The site on this Rrf2 family transcriptional regulator from Acetobacteraceae is largely helical and chemically mixed, with aliphatic and aromatic side chains lying among charged and polar ones. A binder has to cover the oily surface while leaving the polar groups either a partner or access to water. The candidate is a 68-residue minibinder with two helices. All structures and outcomes here are computed predictions, and none comes from an experiment.

Target sequence: MKRIATMYLRHDRALTAVSIMLDVAFHAGRSGVVSGADIAKRGNMLRRGIEPVLQALSRAALLDSVRGPKGGYRLGRPPRTITLHDIVRTVTEKRDADEESPNELSGKVLDPFWQTIDDEVAAKMTQVTLENLLRLAEDAGMTRPNRAPISFSI

Starting binder: SNLTKEERKAVLEVLLKRYQEEKAGWEKLVEEAKKAGNYMAALEEIVSKLFVKIFQERIEETRKLLAQ

Structure prediction before any mutation:
């Protein structure tokens, strides 16, 4: 139960982080910011509930936070330079350093293999950029809400 | 590392099971996003489908290694 619940929570956190990055990319455009309240509203989430994810993404320079009453978030760098791995590791690294040992073989045999397997999954995630995800969303029929398309670097 | 053939096989079987569990978790999230049907859920479906693909590819590669 505990390990299954931990893995399930990691899926939700990873999904939330990537979805927030996509939301900011879609709504901030080249020159605007997106408030945390608007992100939470569009996602049917509590603003307080997503605050740790927003802070983690900002600390990783994936989001740039702007202070003040008209403040909010914008992408910290071009979407083509942000990988799925960059985003996911931001929320995965806050999980403590336990759970490298899924069974009794783990101390000497499986821990090196988990590291190798994590590297292979990480490599797959590194091949996917936020730009690629934006393209997938557009190909699926999503468009920027009620605005002309906003150009950004490729 | 100096794994025997049997130890290597046992590790690959554990990894296969882990990848199958990860894929199943993401498949559940795909279905949940389809039911929600709102704007954010559409983004969540796209992301979850991508992870299903990633883990499916890992499952196939791991099965190939087990067959050797």
């Amino acid at each position: 139960m505990k390990r299954i619940a931990t893995m399930y929570l990691r899926h939700d956190r990873a999904l939330t982080a990537v979805s927030i990055m996509l939301d900011v990319a879609f709504h901030a455009g080249r020159s605007g910011v997106v408030s945390g309240a608007d992100i939470a509203k569009r996602g049917n989430m509590l603003r307080r509930g997503i605050e740790p994810v927003l802070q983690a993404l900002s600390r990783a320079a994936l989001l740039d936070s702007v202070r003040g009453p008209k403040g909010g978030y914008r992408l910290g760098r071009p979407p083509r330079t942000i990988t799925l791995h960059d985003i996911v590791r931001t929320v995965t690294e806050k999980r403590d350093a336990d759970e490298e040992s899924p069974n009794e073989l783990s101390g000497k045999v499986l821990d090196p293999f988990w590291q190798t397997i994590d590297d292979e999954v990480a490599a797959k995630m590194t091949q996917v950029t936020l730009e690629n995800l934006l393209r997938l969303a557009e190909d699926a029929g999503m468009t920027r809400p009620n605005r002309a398309p906003i150009s950004f670097s490729i | 590392s100096n794994l025997t053939k049997e130890e290597r096989k046992a590790v690959l079987e554990v990894l296969l099971k882990r990848y199958q569990e990860e894929k199943a978790g993401w498949e559940k999230l795909v279905e949940e996003a389809k039911k929600a049907g709102n704007y954010m859920a559409a983004l969540e479906e796209i992301v979850s489908k991508l992870f299903v693909k990633i883990f499916q590819e890992r499952i196939e590669e791991t099965r190939k290694l087990l067959a050797q």

Each mutant carries one swap and is compared with the reference, the best design so far, which at first is the starting binder.

Y39G removes a tyrosine ring from the loop between the binder's helices, where it rests on target H27 and M142. With this swap, the binder is predicted to grip the target more tightly than the reference does. G39 makes a backbone-to-backbone hydrogen bond with target R42, binder N38 settles against target G43 and N44, and binder W26 hydrogen-bonds to target H11, though binder L43 leaves target F26. Glycine's small size and backbone freedom probably let the loop approach more closely. This mutant becomes the reference.

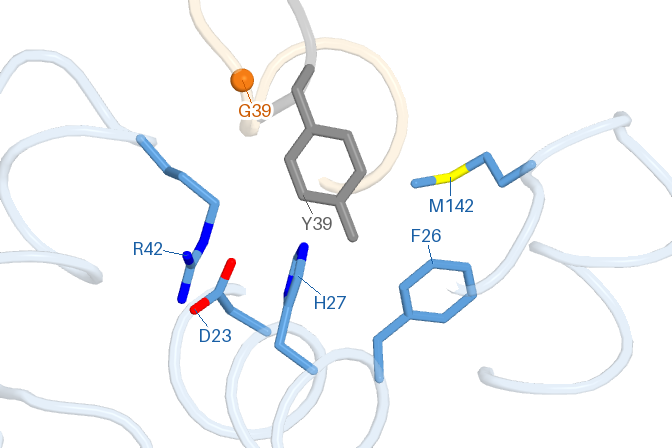
Y39G, with the old side chain in gray, the new residue in orange, and target D23, F26, H27, R42 and M142 in blue. Throughout, dashed lines are the polar contacts of just the one model drawn; the text counts only contacts that most of the models share.

L15F replaces a first-helix leucine that touches target F113, W114 and I117. The binder's modelled affinity holds steady. The ring keeps target F113 and I117 and trades W114 for T116, apparently an even exchange. The reference retains leucine.

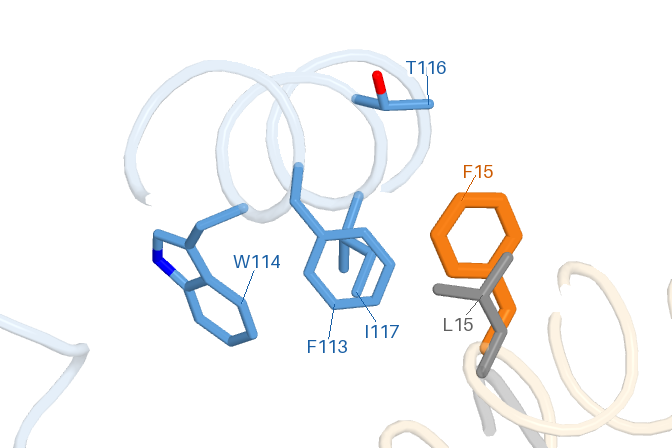
L15F beside target F113, W114, T116 and I117.

M40K alters the start of the second helix, where methionine lies against target S19, I20, D23, I39, R42, G43 and M45 and shares a backbone hydrogen bond with R42. The swap weakens predicted binding and is dropped. Lysine keeps only target G43, while binder N38 loses target G43 and N44 and binder L15 loses target F113. The likely cause is the cost of burying a charge where a neutral chain fits, even with target D23 nearby.

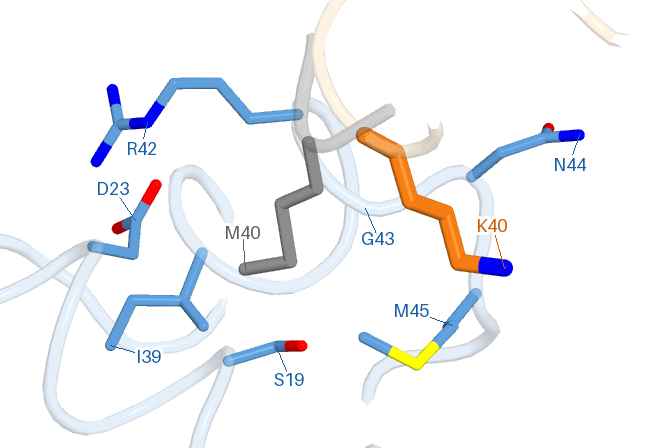
M40K among target S19, D23, I39, R42, G43, N44 and M45.

L12F enlarges a first-helix leucine that leans on target F113. The change does not appreciably alter computed affinity. Phenylalanine meets the same partner, so an aromatic neighbour seems to offer that ring little more than an aliphatic one does. The reference stands.

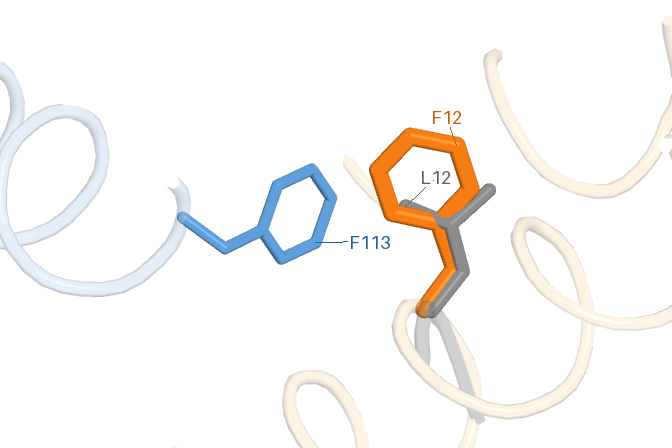
L12F next to target F113.

G25I adds a branched side chain to the first helix, where glycine only grazes target H11. The mutation boosts predicted affinity. Isoleucine now sits against that histidine, while binder W26 loses its hydrogen bond to it and its contact with target A14, and binder L29 also parts from the histidine. The new packing, perhaps helped by a steadier helix without glycine, seems to outweigh those losses. G25I joins Y39G in the reference.

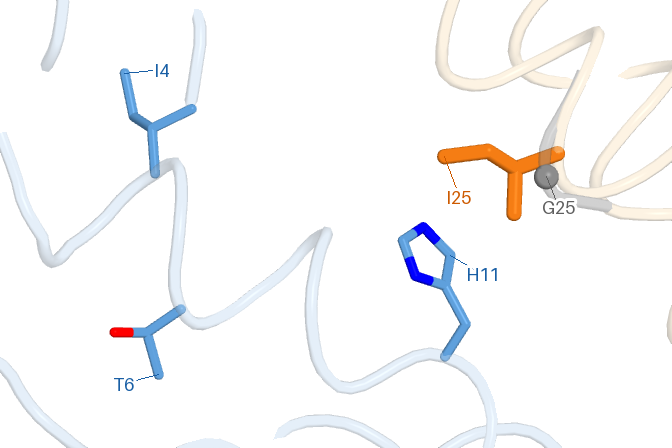
G25I with target I4, T6 and H11.

E22A trims a first-helix glutamate that touches and hydrogen-bonds to target H11. In the model, this neither helps nor hurts binding. Alanine has no lasting contact with the target, and binder W26 regains target A14. The hydrogen bond may be worth little more than the bonds to water it replaces. Glutamate stays.

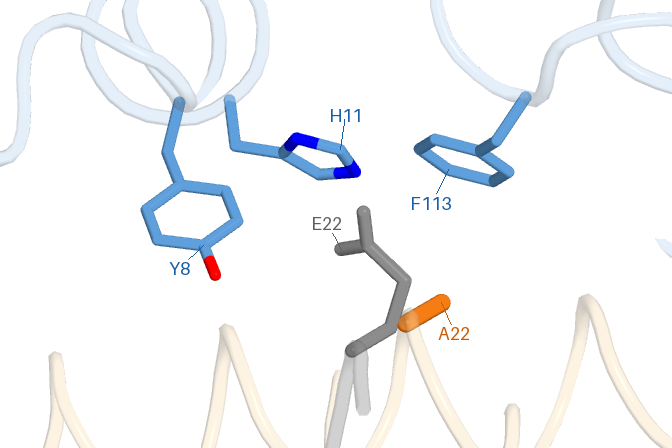
E22A with target Y8, H11 and F113.

L29F changes a first-helix leucine lying on target L15. Once the swap is made, the binder is expected to hold on about as tightly as the reference. Phenylalanine keeps that contact and also reaches target H11, and the contacts do not explain why the extra reach brings no gain. The swap is not kept.

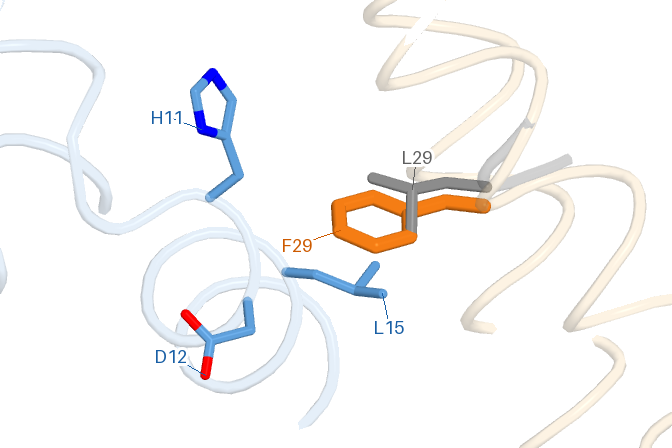
L29F near target H11, D12 and L15.

V47R puts arginine into the second helix, in place of a valine nestled against target L15 and V18. Predicted affinity falls sharply. The mutant cannot be placed reliably on the target, so its contacts are unknown. A long, charged side chain plausibly finds neither room nor solvation on this nonpolar patch. Valine remains.

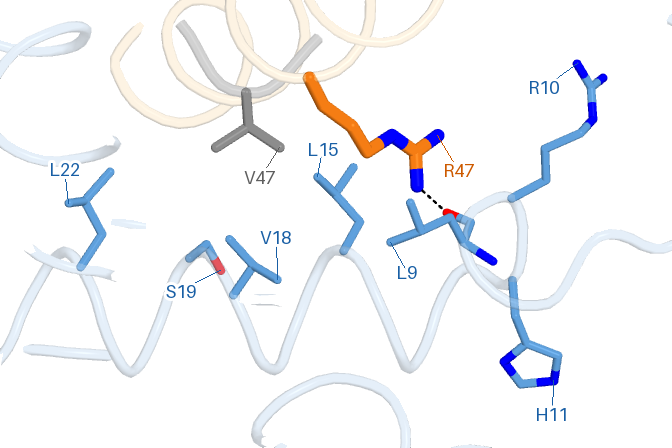
V47R with target L9, R10, H11, L15, V18, S19 and L22.

E7Y replaces a glutamate, early in the first helix, that has no consistent partner on the target. The swap leaves computed binding essentially unchanged. Tyrosine lies against target V109 and hydrogen-bonds to its backbone, but contacts this peripheral may be too exposed to count for much. The reference keeps glutamate.

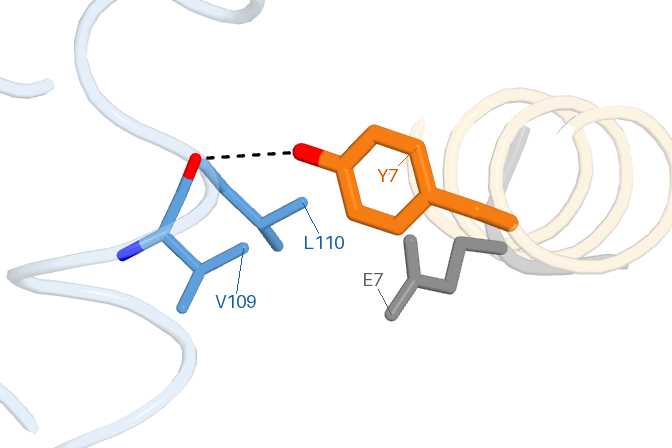
E7Y beside target V109 and L110.

E22W puts a bulky indole in place of the binder glutamate that touches and hydrogen-bonds to target H11. The mutation leaves predicted affinity about where it is, and is not adopted. Tryptophan rests on the histidine without the hydrogen bond. Since alanine, glutamate and tryptophan all fare alike, this position probably contributes little.

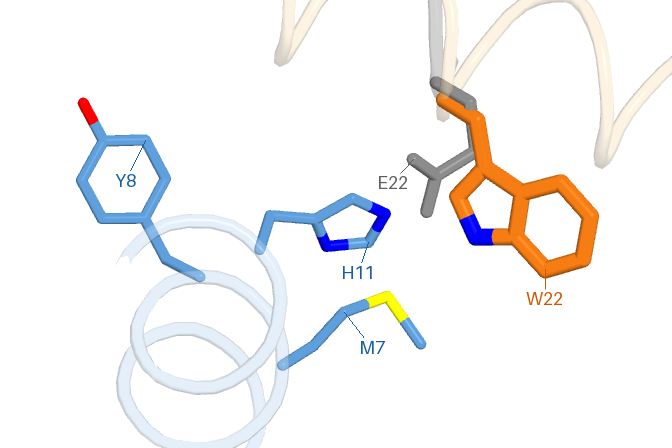
E22W with target M7, Y8 and H11.

V11L lengthens a first-helix valine in contact with target F113. Evaluated in the model, it neither aids nor harms binding. Leucine meets target L110 instead, and binder M40 picks up packing against target R42. One nonpolar contact appears to substitute for another, and the reference is unchanged.

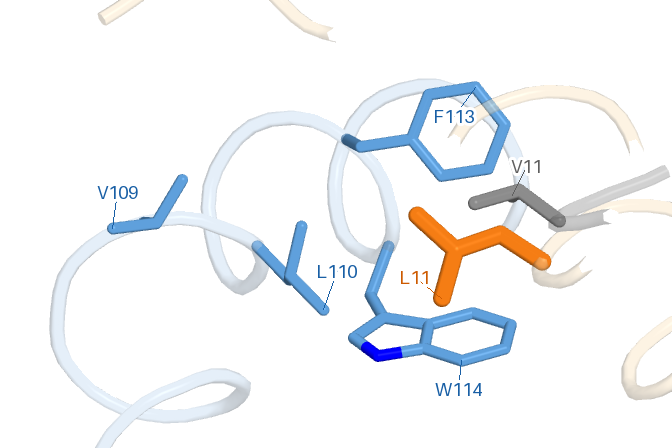
V11L among target V109, L110, F113 and W114.

L3S makes a residue in the binder's N-terminal loop small and polar. In the reference, this leucine has no persistent contact with the target. The mutant is predicted to grip about as firmly as before. Serine finds no partner either, which likely explains the indifference. Leucine is retained.

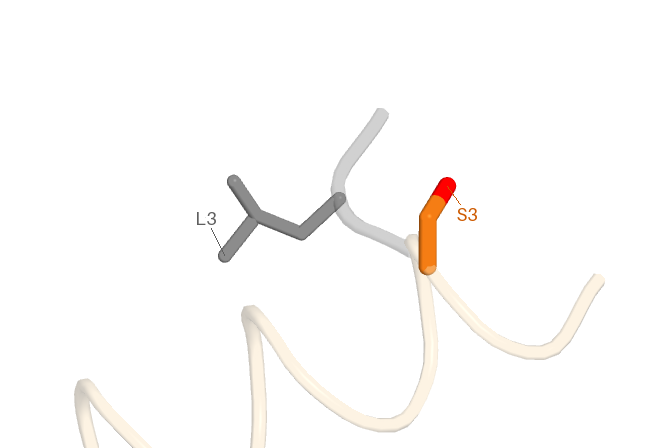
L3S, with the old binder overlaid on the new pose and no target residue near enough to draw.

Y19F takes the hydroxyl off a first-helix tyrosine that meets target I117 and V121. Modelled affinity stays level. The ring keeps target I117 but loses V121, and binder E61 forms a salt bridge with target K124. The hydroxyl seems dispensable, or else these shifts cancel. The swap is not carried forward.

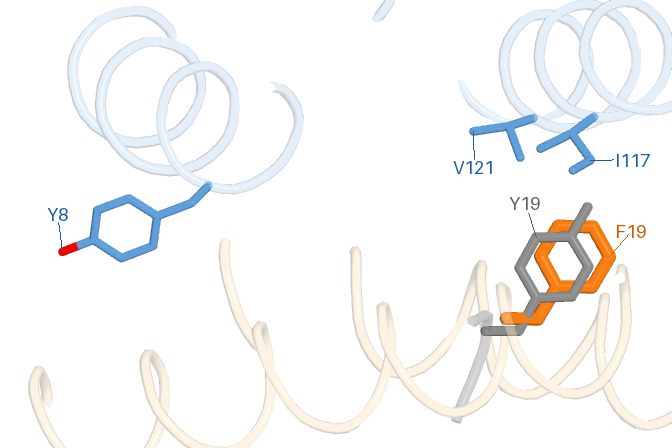
Y19F with target Y8, I117 and V121.

E44H exchanges a second-helix glutamate that lies alongside target L15. The swap makes no clear difference to predicted binding. Histidine touches the same leucine, suggesting that this contact does not depend on a negative charge. The reference stays as it is.

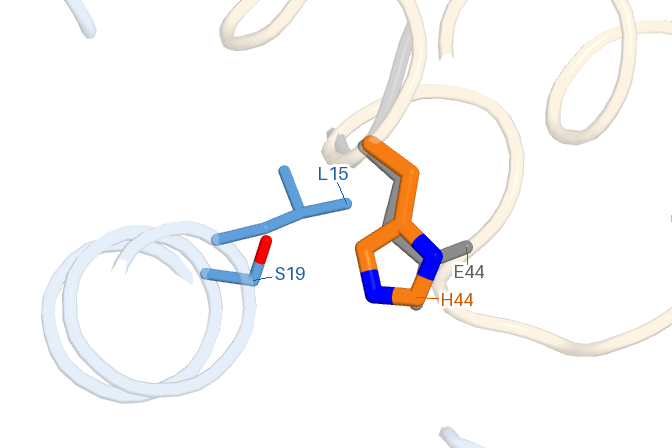
E44H near target L15 and S19.

W26I shrinks the first-helix tryptophan that spans target H11 and L15. The change greatly decreases computed affinity. Isoleucine reaches only the histidine. Binder E44 also loses target L15, although binder F51 gains it, and binder N38 comes away from target G43 and N44. The broad indole probably both covers the target leucine and helps keep the binder's loop seated. Tryptophan stays.

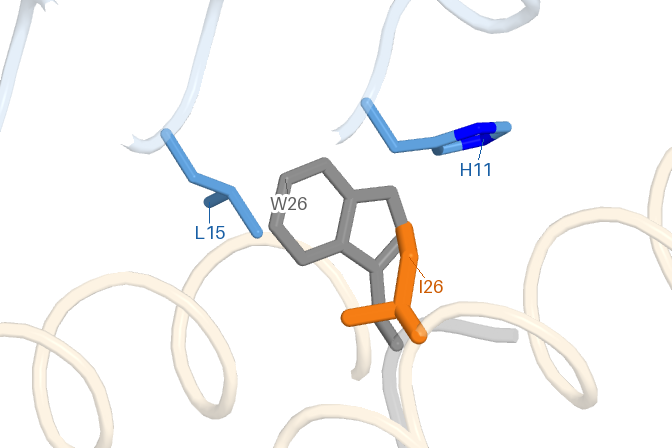
W26I against target H11 and L15.

L50V shortens a second-helix leucine that contacts target V128 and L133. The mutation raises predicted affinity. Valine keeps both partners, while binder I54 gains target M125 and binder R58 forms a salt bridge with target E120. The smaller side chain may let the later turns of the helix settle closer. L50V is added to the reference.

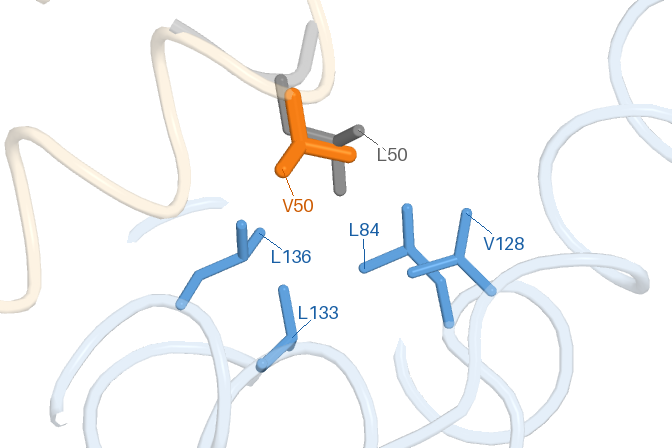
L50V among target L84, V128, L133 and L136.

R58K replaces the second-helix arginine that lies against target E120 and K124 and pairs its charge with E120. In the calculation, this neither improves nor impairs binding. Lysine preserves those interactions, binder Y19 gains a hydrogen bond to target E120, and binder E61 a salt bridge with target K124. Either cation seems to serve, with the added polar contacts worth little. Arginine remains.

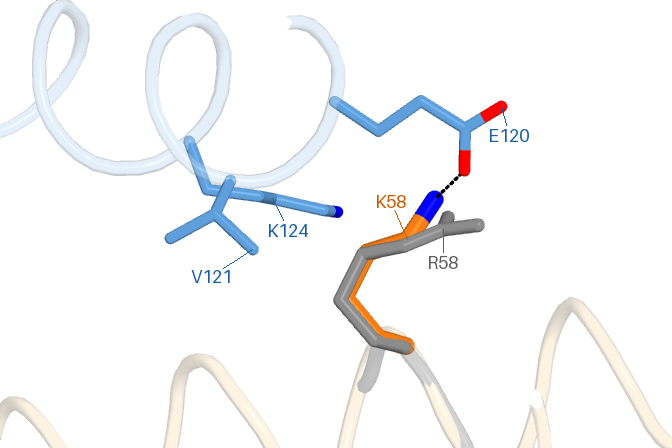
R58K with target E120, V121 and K124.

The best design of the series combines G25I, Y39G and L50V. It ranks far above the start in predicted binding, and its interface is modelled with confidence.

Final binder: SNLTKEERKAVLEVLLKRYQEEKAIWEKLVEEAKKAGNGMAALEEIVSKVFVKIFQERIEETRKLLAQ

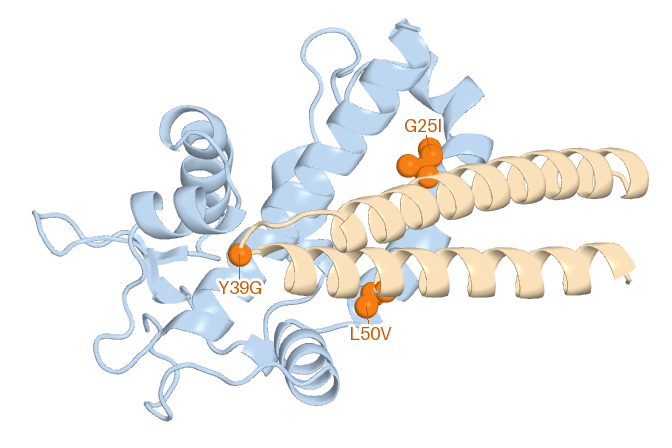
The final complex, with the target in pale blue, the binder in pale orange, and the side chains that differ from the start as orange spheres.

The predictions favor a mostly nonpolar binder face, with particular care around target H11, L15 and V18. There the binder does best with a broad ring at W26, a compact hydrophobe at V47, and isoleucine over glycine at 25. Near target R42 and G43, they favor glycine at binder position 39, whose backbone can pair with the target's, followed by the neutral, flexible M40. Against target V128 and L133, valine is preferred to leucine at binder position 50.

Binder L43, I46, F51, I54 and F55 extend the nonpolar face, and E57 pairs with target K124, though no swap tests these positions. Binder position 58 accepts arginine or lysine opposite target E120, and positions 3, 7, 11, 12, 15, 19, 22, 29 and 44 tolerate the swaps tried without clear benefit. The changes to avoid, by these predictions, are a positive charge at binder position 40 or 47, a smaller aliphatic side chain at 26, and a bulky ring at 39.